Designing a small binder for flagellar FliJ

The target is FliJ from Betaproteobacteria, a protein involved in exporting the building blocks of the flagellum. The binder is a helical miniprotein of 72 residues.

Target sequence: MTAALHTLLEHAERERDEAVSALLQAEEHHRRLLAQQEQLLAYREDYRARHPAQGGRSASIELIRCHQGFMQRLDQALQQQQHALLQTEARVGELRQALVAQETRVASVRKLLERRGTQARHLAERQDQRRSDETAMHQHRRRNEDGGAGGWRLGFEAAPLPH

Starting binder: MRRLRRLLRAPGLSPEARRELEQLERSYRIISGIQREIIELVEDPEMAEEFRENLRRYSEEVDRAAEEIVRR

A model of the two together, with the target as the first chain:
Amino acid sequence: MTAALHTLLEHAERERDEAVSALLQAEEHHRRLLAQQEQLLAYREDYRARHPAQGGRSASIELIRCHQGFMQRLDQALQQQQHALLQTEARVGELRQALVAQETRVASVRKLLERRGTQARHLAERQDQRRSDETAMHQHRRRNEDGGAGGWRLGFEAAPLPH
Amino acid sequence: MRRLRRLLRAPGLSPEARRELEQLERSYRIISGIQREIIELVEDPEMAEEFRENLRRYSEEVDRAAEEIVRR
């Protein structure tokens, strides 16, 4: 029965470790998207600062339109990245919840193993006490029956190990 | 951008037109550099191609602006 609980614990720990790995991969992906967004925002500011009309020079209407068109596409790319960030954030949240469930399952199995171990130790201690009492009673009875022959104090007898 | 480079090498270019063409070339290099960095960051192939098309159009408009500078 304890061997079955150890097998269950190993399975629960494996599933928890898989949940940890999945969460770490999703967190790394989210961090990569955040870093990319930060880079795009920096390039957007650098690009905006280089507007053709800034600096007091007149620029062709066509160059101004190209600049504005590129800015509009960059804003669209940033919007798409914001959607991806929301999706990965939700995925990380789901995986965190799954990890909590797996940690709870592992803790429950560990608690069962601790309770079984405590019960087994208490039972073994009661059995050893009974065998020690039986050995002492046999030693006392043998001394009383041999009352004219003398007795030796037996140091202690090892009980057979249970299997 | 071929036309801008050709015009910068042409003999008889006034000092004023040379300064304007050199400023235009510097702006093109800086702006197209930013555009290329953004293209490298964008993973969606359709969006990246849209940015590349805008870069091609920008290069063509720079050449047209260079020709107007020389025409003046």
């Amino acid at each position: 029965m304890t061997a079955a609980l150890h097998t269950l614990l190993e399975h629960a720990e494996r599933e928890r470790d898989e949940a940890v790995s999945a969460l770490l991969q999703a967190e790394e992906h989210h961090r990569r998207l955040l870093a990319q967004q930060e880079q795009l925002l920096a390039y957007r500011e650098d690009y905006r600062a280089r507007h053709p009309a800034q600096g007091g020079r007149s620029a062709s209407i066509e160059l101004i339109r190209c600049h504005q068109g590129f800015m509009q596409r960059l804003d669209q790319a940033l919007q798409q990245q914001q959607h991806a960030l929301l999706q990965t954030e939700a995925r990380v949240g789901e995986l965190r919840q799954a990890l909590v469930a797996q940690e709870t399952r592992v803790a429950s199995v560990r608690k069962l193993l601790e309770r079984r171990g405590t019960q087994a130790r208490h039972l073994a201690e009661r059995q050893d006490q009974r065998r020690s009492d039986e050995t002492a009673m046999h030693q006392h009875r043998r001394r009383n029956e041999d009352g004219g022959a003398g007795g030796w104090r037996l140091g202690f007898e090892a009980a057979p190990l249970p299997h | 951008m071929r036309r801008l480079r050709r015009l910068l090498r042409a003999p008889g270019l006034s000092p004023e037109a040379r300064r304007e063409l050199e400023q235009l070339e510097r702006s093109y290099r800086i702006i197209s550099g930013i555009q290329r960095e953004i293209i490298e960051l964008v993973e969606d192939p359709e969006m990246a191609e849209e940015f590349r098309e805008n870069l091609r159009r920008y290069s063509e408009e720079v050449d047209r602006a260079a020709e107007e500078i020389v025409r003046r």

The site is mostly helical. It offers aromatic and aliphatic side chains (Y43, Y47, L63, F70, L74) among charged ones (D46, R50, E62, R73), and the binder meets it with its second and third helices. Every structure and outcome here is a model's prediction, untested by experiment. Each variant makes one replacement in the best design so far, initially the starting binder, and is compared with it.

How does Q to M at position 35 alter the way the binder recognises the target? Predicted recognition worsens sharply. Q35, in the second helix, hydrogen-bonds to target Y47 and lies against that ring and F70. With methionine the model finds no reliable arrangement, which suggests that the amide helps locate the binder.

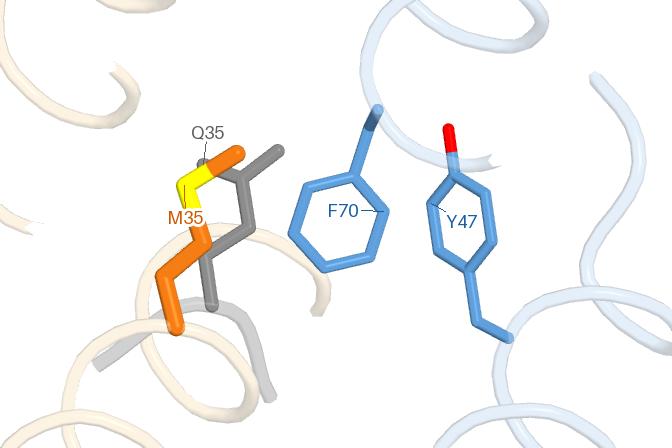
Q to M at position 35 near target Y47 and F70, with the old side chain gray, the new one orange and target residues blue. In every panel, a dashed line is a polar contact in that particular model; the description keeps to bonds found in a majority of the models.

Would you expect I to Y at position 30 to destabilise the complex? No, predicted stability stays about the same. Both side chains rest against target R50 from the second helix, and the larger ring finds no additional partner.

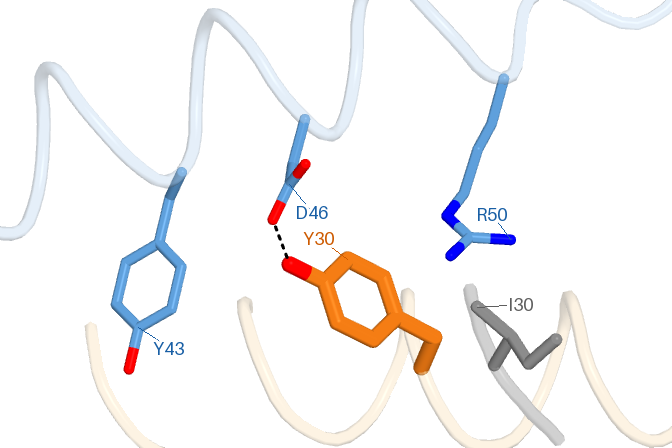
I to Y at position 30, with target Y43, D46 and R50.

Is F to Y at position 51 harmful or helpful to the complex? Very harmful, the model predicts. F51, in the third helix, sits against target F70, R73, L74 and A77. Tyrosine instead meets target L40 and A77 and hydrogen-bonds to Q81. The binder shifts, losing the bond from its Q35 to target Y47, perhaps because the rigid ring cannot fit its added hydroxyl into the original space.

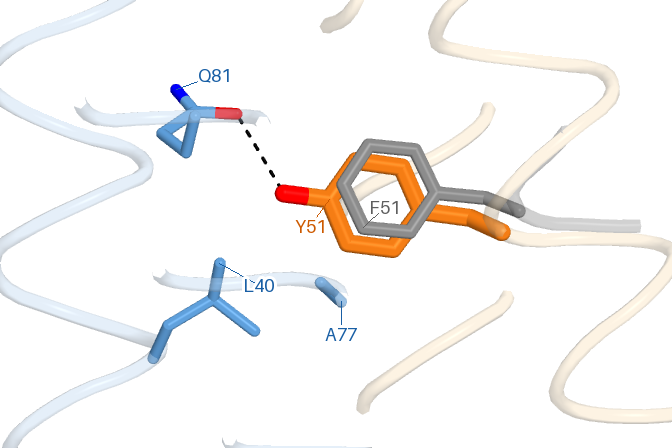
F to Y at position 51, with the old binder laid onto the new pose and target L40, A77 and Q81.

Does N to H at position 54 make a stronger binder or a weaker one? Neither; predicted binding is about equivalent. N54, in the third helix, only grazes target F70 and R73. Histidine settles against both and against G69, but more contact brings no evident benefit.

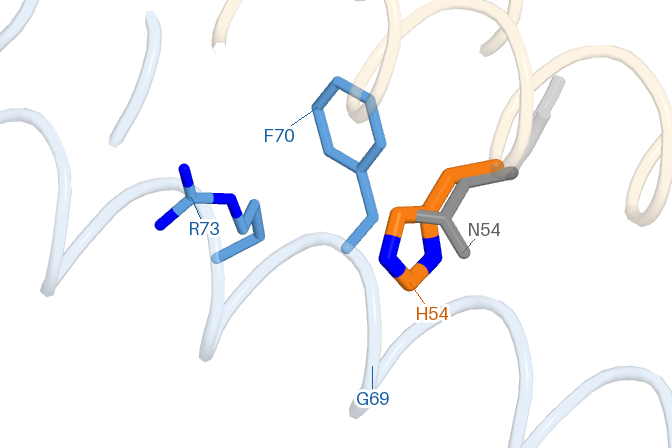
N to H at position 54, with target G69, F70 and R73.

Does L to K at position 24 tighten or loosen the modelled complex? It loosens it greatly. L24, in the second helix, just brushes target L63, whereas lysine meets target Q39 in a shifted pose. So light an original contact hardly explains the loss; leucine may support the binder's own fold.

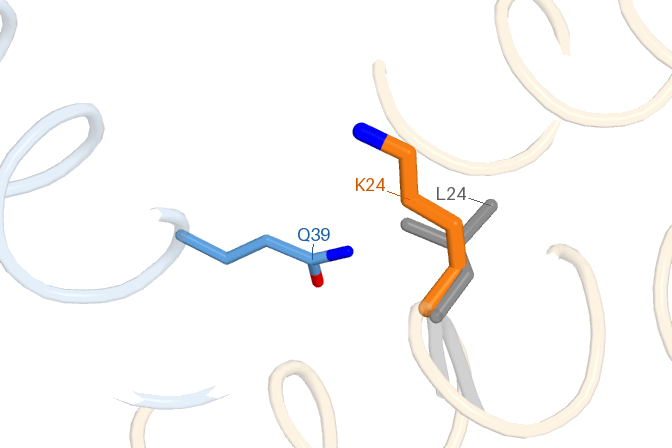
L to K at position 24, with the old binder laid onto the new pose and target Q39.

Is binding increased, decreased or unchanged by R to Q at position 57? Essentially unchanged in the prediction. The binder's R57, in the third helix, leans on target C66, which the shorter glutamine scarcely reaches. That contact appears dispensable.

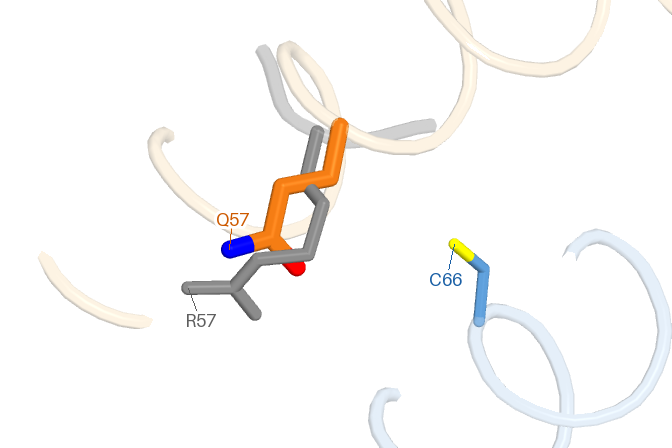
R to Q at position 57, with target C66.

What does E to I at position 43 do to recognition of the target? Predicted recognition is about the same. The binder's loop residue E43 hydrogen-bonds to target Q36, while isoleucine only skims L33 and Q36. Binder I31 gains contact with target R50, and the lost bond carries no apparent net cost.

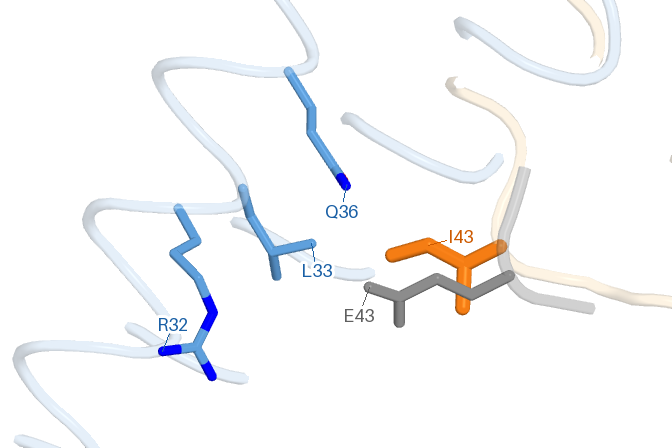
E to I at position 43, with target R32, L33 and Q36.

Would you expect I to V at position 34 to destabilise the complex? Yes, the model predicts a less stable complex. I34, in the second helix, fits against target Y43, D46 and Y47. Valine keeps the tyrosines but loses D46, so isoleucine's extra carbon probably fills useful space.

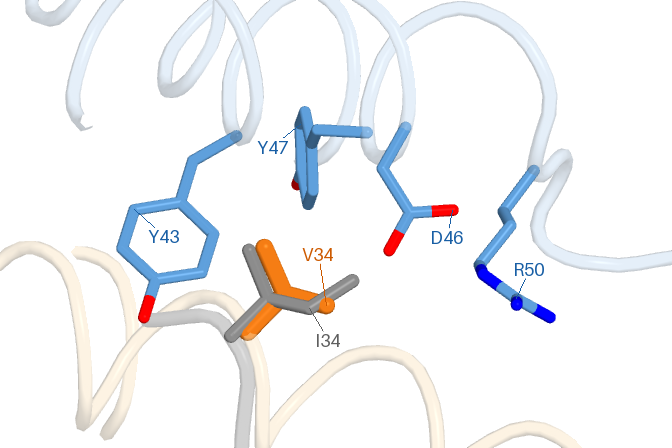
I to V at position 34, with target Y43, D46, Y47 and R50.

Is E to M at position 37 harmful or helpful? Neither; the predicted effect is roughly neutral. E37, in the second helix, lies against target Y43 and hydrogen-bonds to it. Methionine keeps only the packing, which seems to suffice.

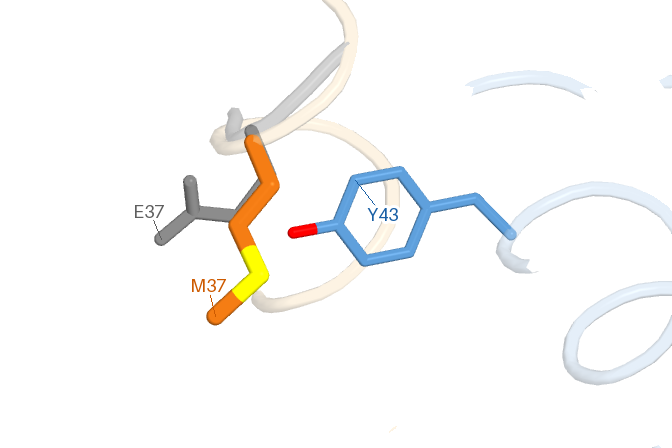
E to M at position 37, with target Y43.

Is the variant with E to Q at position 43 a stronger binder or a weaker one? A much weaker one, by prediction. The binder adopts a different pose, with no lasting target contact for the glutamine. Isoleucine also gives up the charge and the bond to target Q36 without harm, so neither loss explains this result.

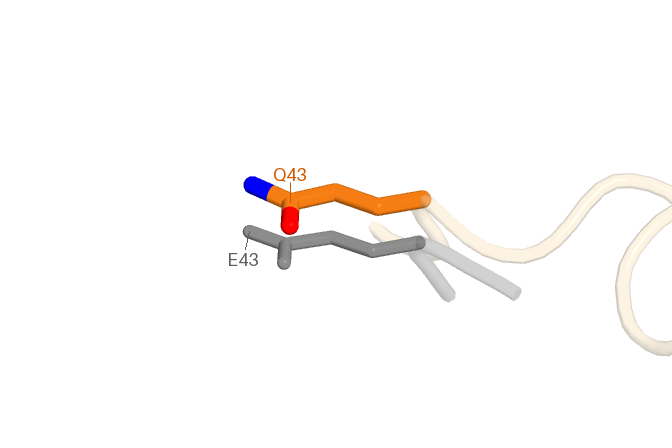
E to Q at position 43, with the old binder laid onto the new pose and no target residue close enough to draw.

In the model, does S to A at position 27 tighten or loosen the complex? It loosens it. Neither side chain touches the target consistently from this spot in the second helix, so the contacts leave the result unexplained.

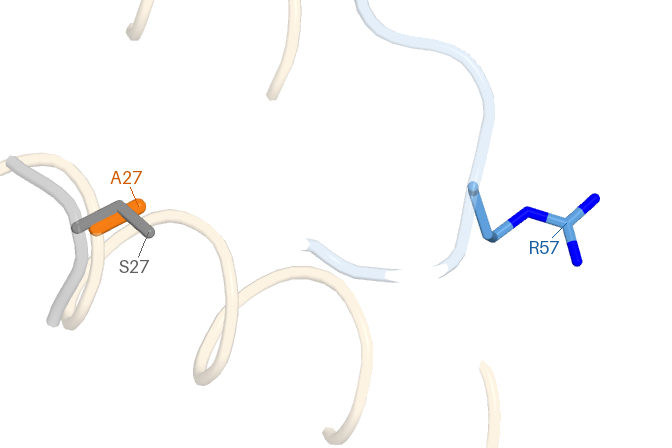
S to A at position 27, with target R57.

Does I to M at position 38 increase binding, decrease it or leave it unchanged? Predicted binding decreases greatly. Both side chains reach from the second helix to target Y43, F70 and L74. With the partners unchanged, shape is the likely cause: branched isoleucine may fill this hydrophobic patch better than flexible methionine.

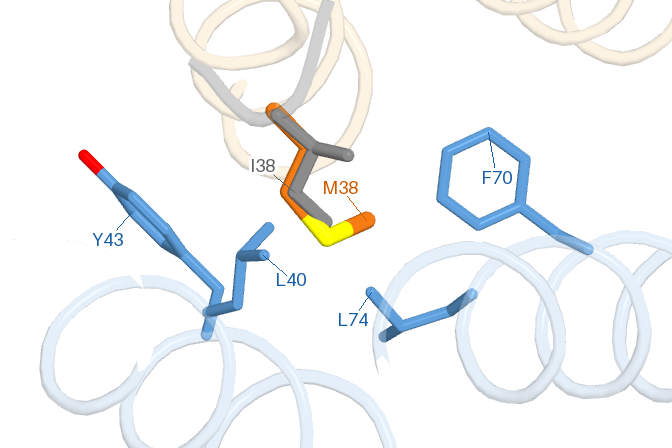
I to M at position 38, with target L40, Y43, F70 and L74.

How does E to A at position 61 alter recognition? Predicted recognition improves, and this variant becomes the best design so far. E61, in the third helix, touches target E62, L63 and C66, placing its negative charge close to that of E62. Alanine gives up C66 but probably relieves the repulsion. Binder R64 also gains a salt bridge to target E62, and binder I31 gains contact with target R50.

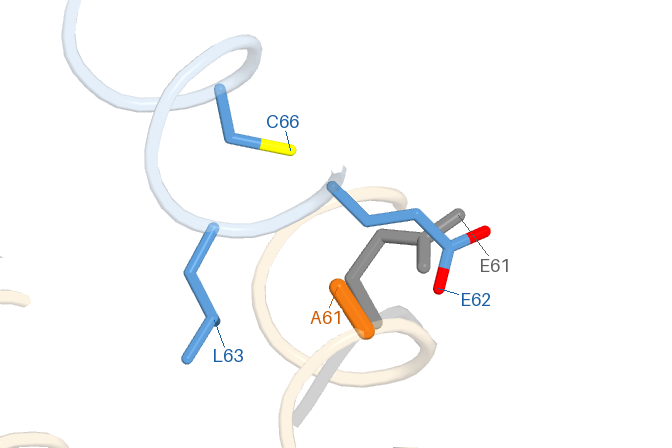
E to A at position 61, with target E62, L63 and C66.

With A61 in place, would you expect I to M at position 31 to destabilise the complex? No, computed stability barely moves. Either side chain in this second-helix position covers target Y47 and R50, although with methionine binder N54 loses contact with target F70. Shape seems less critical here than at position 38.

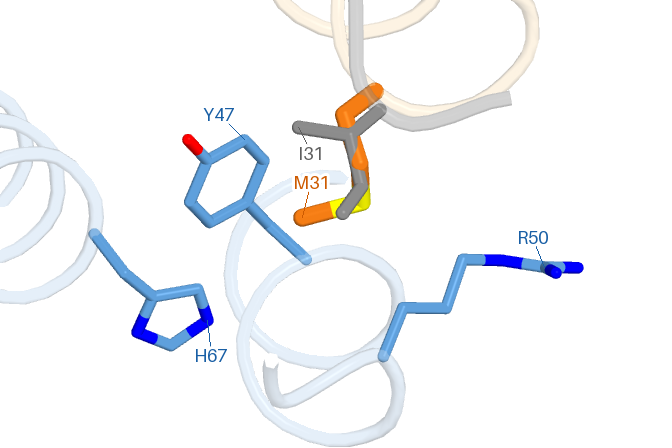
I to M at position 31, with target Y47, R50 and H67.

Does Q to N at position 23 harm or help the complex? Neither, in the model. Both amides sit in the second helix without a persistent target contact, so shortening the side chain presumably matters little.

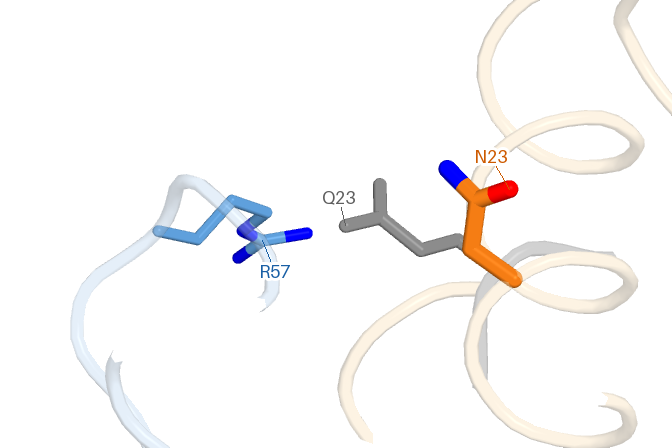
Q to N at position 23, with target R57.

Does I to D at position 30 give a stronger binder or a weaker one? Neither; it is predicted to bind about equally. Aspartate keeps isoleucine's contact with target R50 and adds a salt bridge, while R50 trades binder I31 for I34. The cost of drawing charges out of water may offset their attraction.

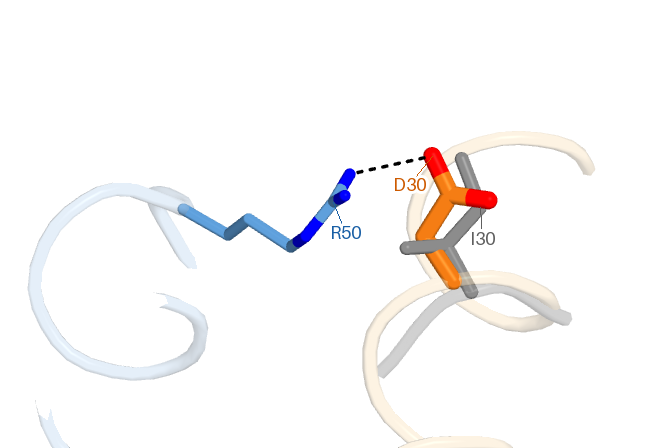
I to D at position 30, with target R50.

Does A to V at position 61 tighten or loosen the computed complex? It loosens it. Valine touches target E62 and L63, as alanine does, but binder I31 loses target R50, binder Q35 no longer rests against target Y47, and binder R57 nears the like-charged target R73. The branched side chain, also less suited to a helix, may nudge the interface out of place.

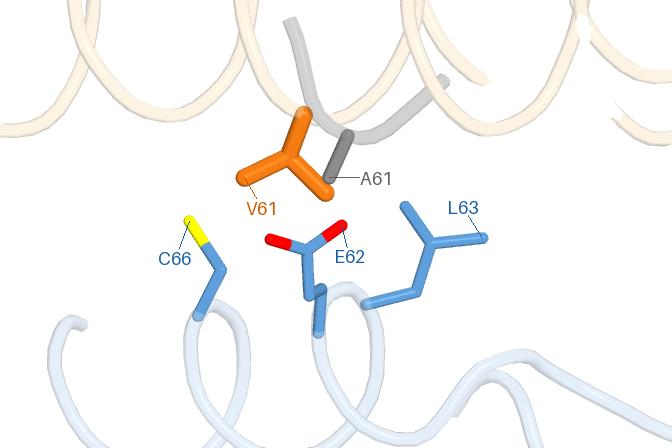
A to V at position 61, with target E62, L63 and C66.

Is binding increased, decreased or unchanged by D to Q at position 44? About unchanged, the model predicts. Binder D44, in the loop, is at the limit of contact with target Q80. The longer glutamine hydrogen-bonds to it, but such a peripheral bond may be little better than one to water.

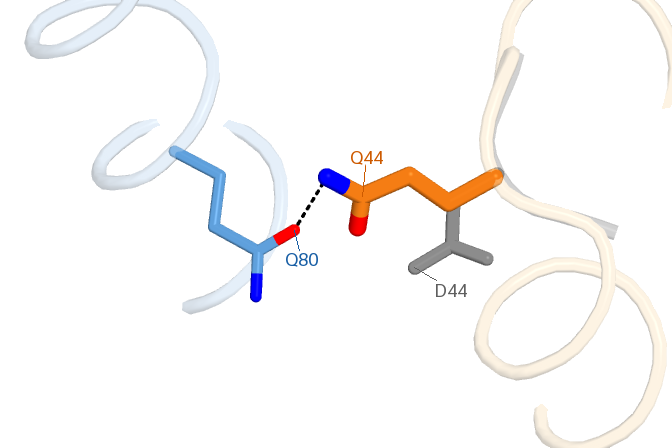
D to Q at position 44, with target Q80.

How does F to R at position 51 alter recognition? Predicted recognition improves, and the replacement is kept. Arginine retains target F70 but gives up R73, L74 and A77. Binder I39 now reaches target F70, and binder L41 meets target Q36 and forms a backbone hydrogen bond with it. Meanwhile, binder E43 loses its bond to target Q36, and binder E50 and N54 lose packing against target R73 and F70, respectively. Unlike rigid tyrosine, arginine may bend enough to let its neighbours settle favorably.

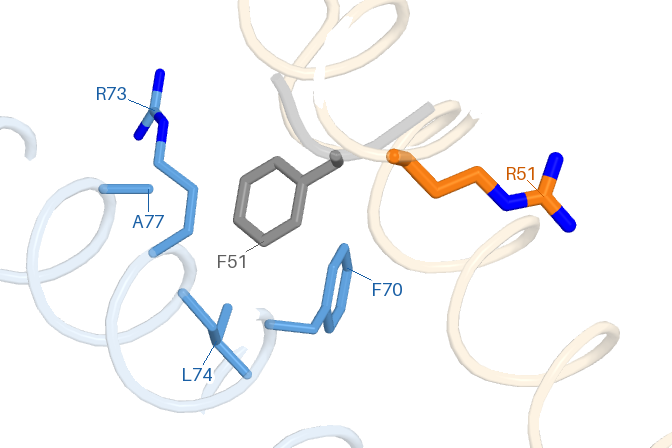
F to R at position 51, with target F70, R73, L74 and A77.

The best design overall carries E to A at position 61 and F to R at position 51. It is predicted to bind far better than the starting binder, with a confidently modelled interface.

Final binder: MRRLRRLLRAPGLSPEARRELEQLERSYRIISGIQREIIELVEDPEMAEERRENLRRYSEAVDRAAEEIVRR

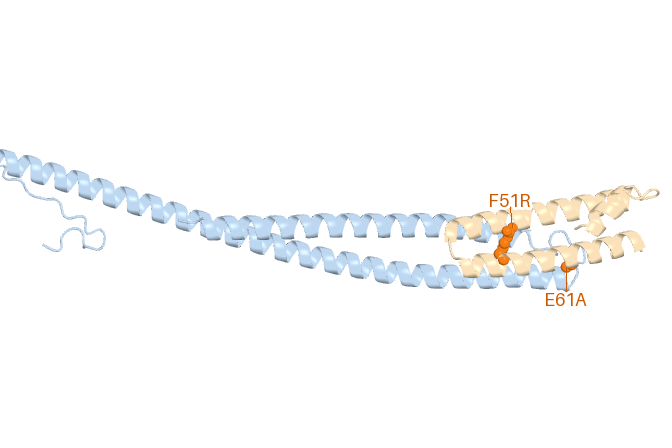
The whole final complex, with the target pale blue, the binder pale orange and side chains that differ from the start as orange spheres.

What does this target want from a binder? The predictions favor isoleucine at binder positions 34 and 38 against target Y43, Y47, F70 and L74, and glutamine at 35 to hydrogen-bond with target Y47. Binder L41, M47 and Y58 extend the packing, though none is varied here. Position 51 does best with flexible arginine beside target F70, and position 61 with small, uncharged alanine, leaving target E62 to pair with binder R64.

The predictions argue against glutamate or valine at binder position 61, tyrosine at 51, methionine at 35 or 38, and valine at 34. They also disfavor lysine at 24, alanine at 27 and glutamine at 43, for less clear reasons. Positions 23, 30, 31, 37, 44, 54 and 57 accept the replacements tried, but an added polar bond at the edge brings no predicted gain.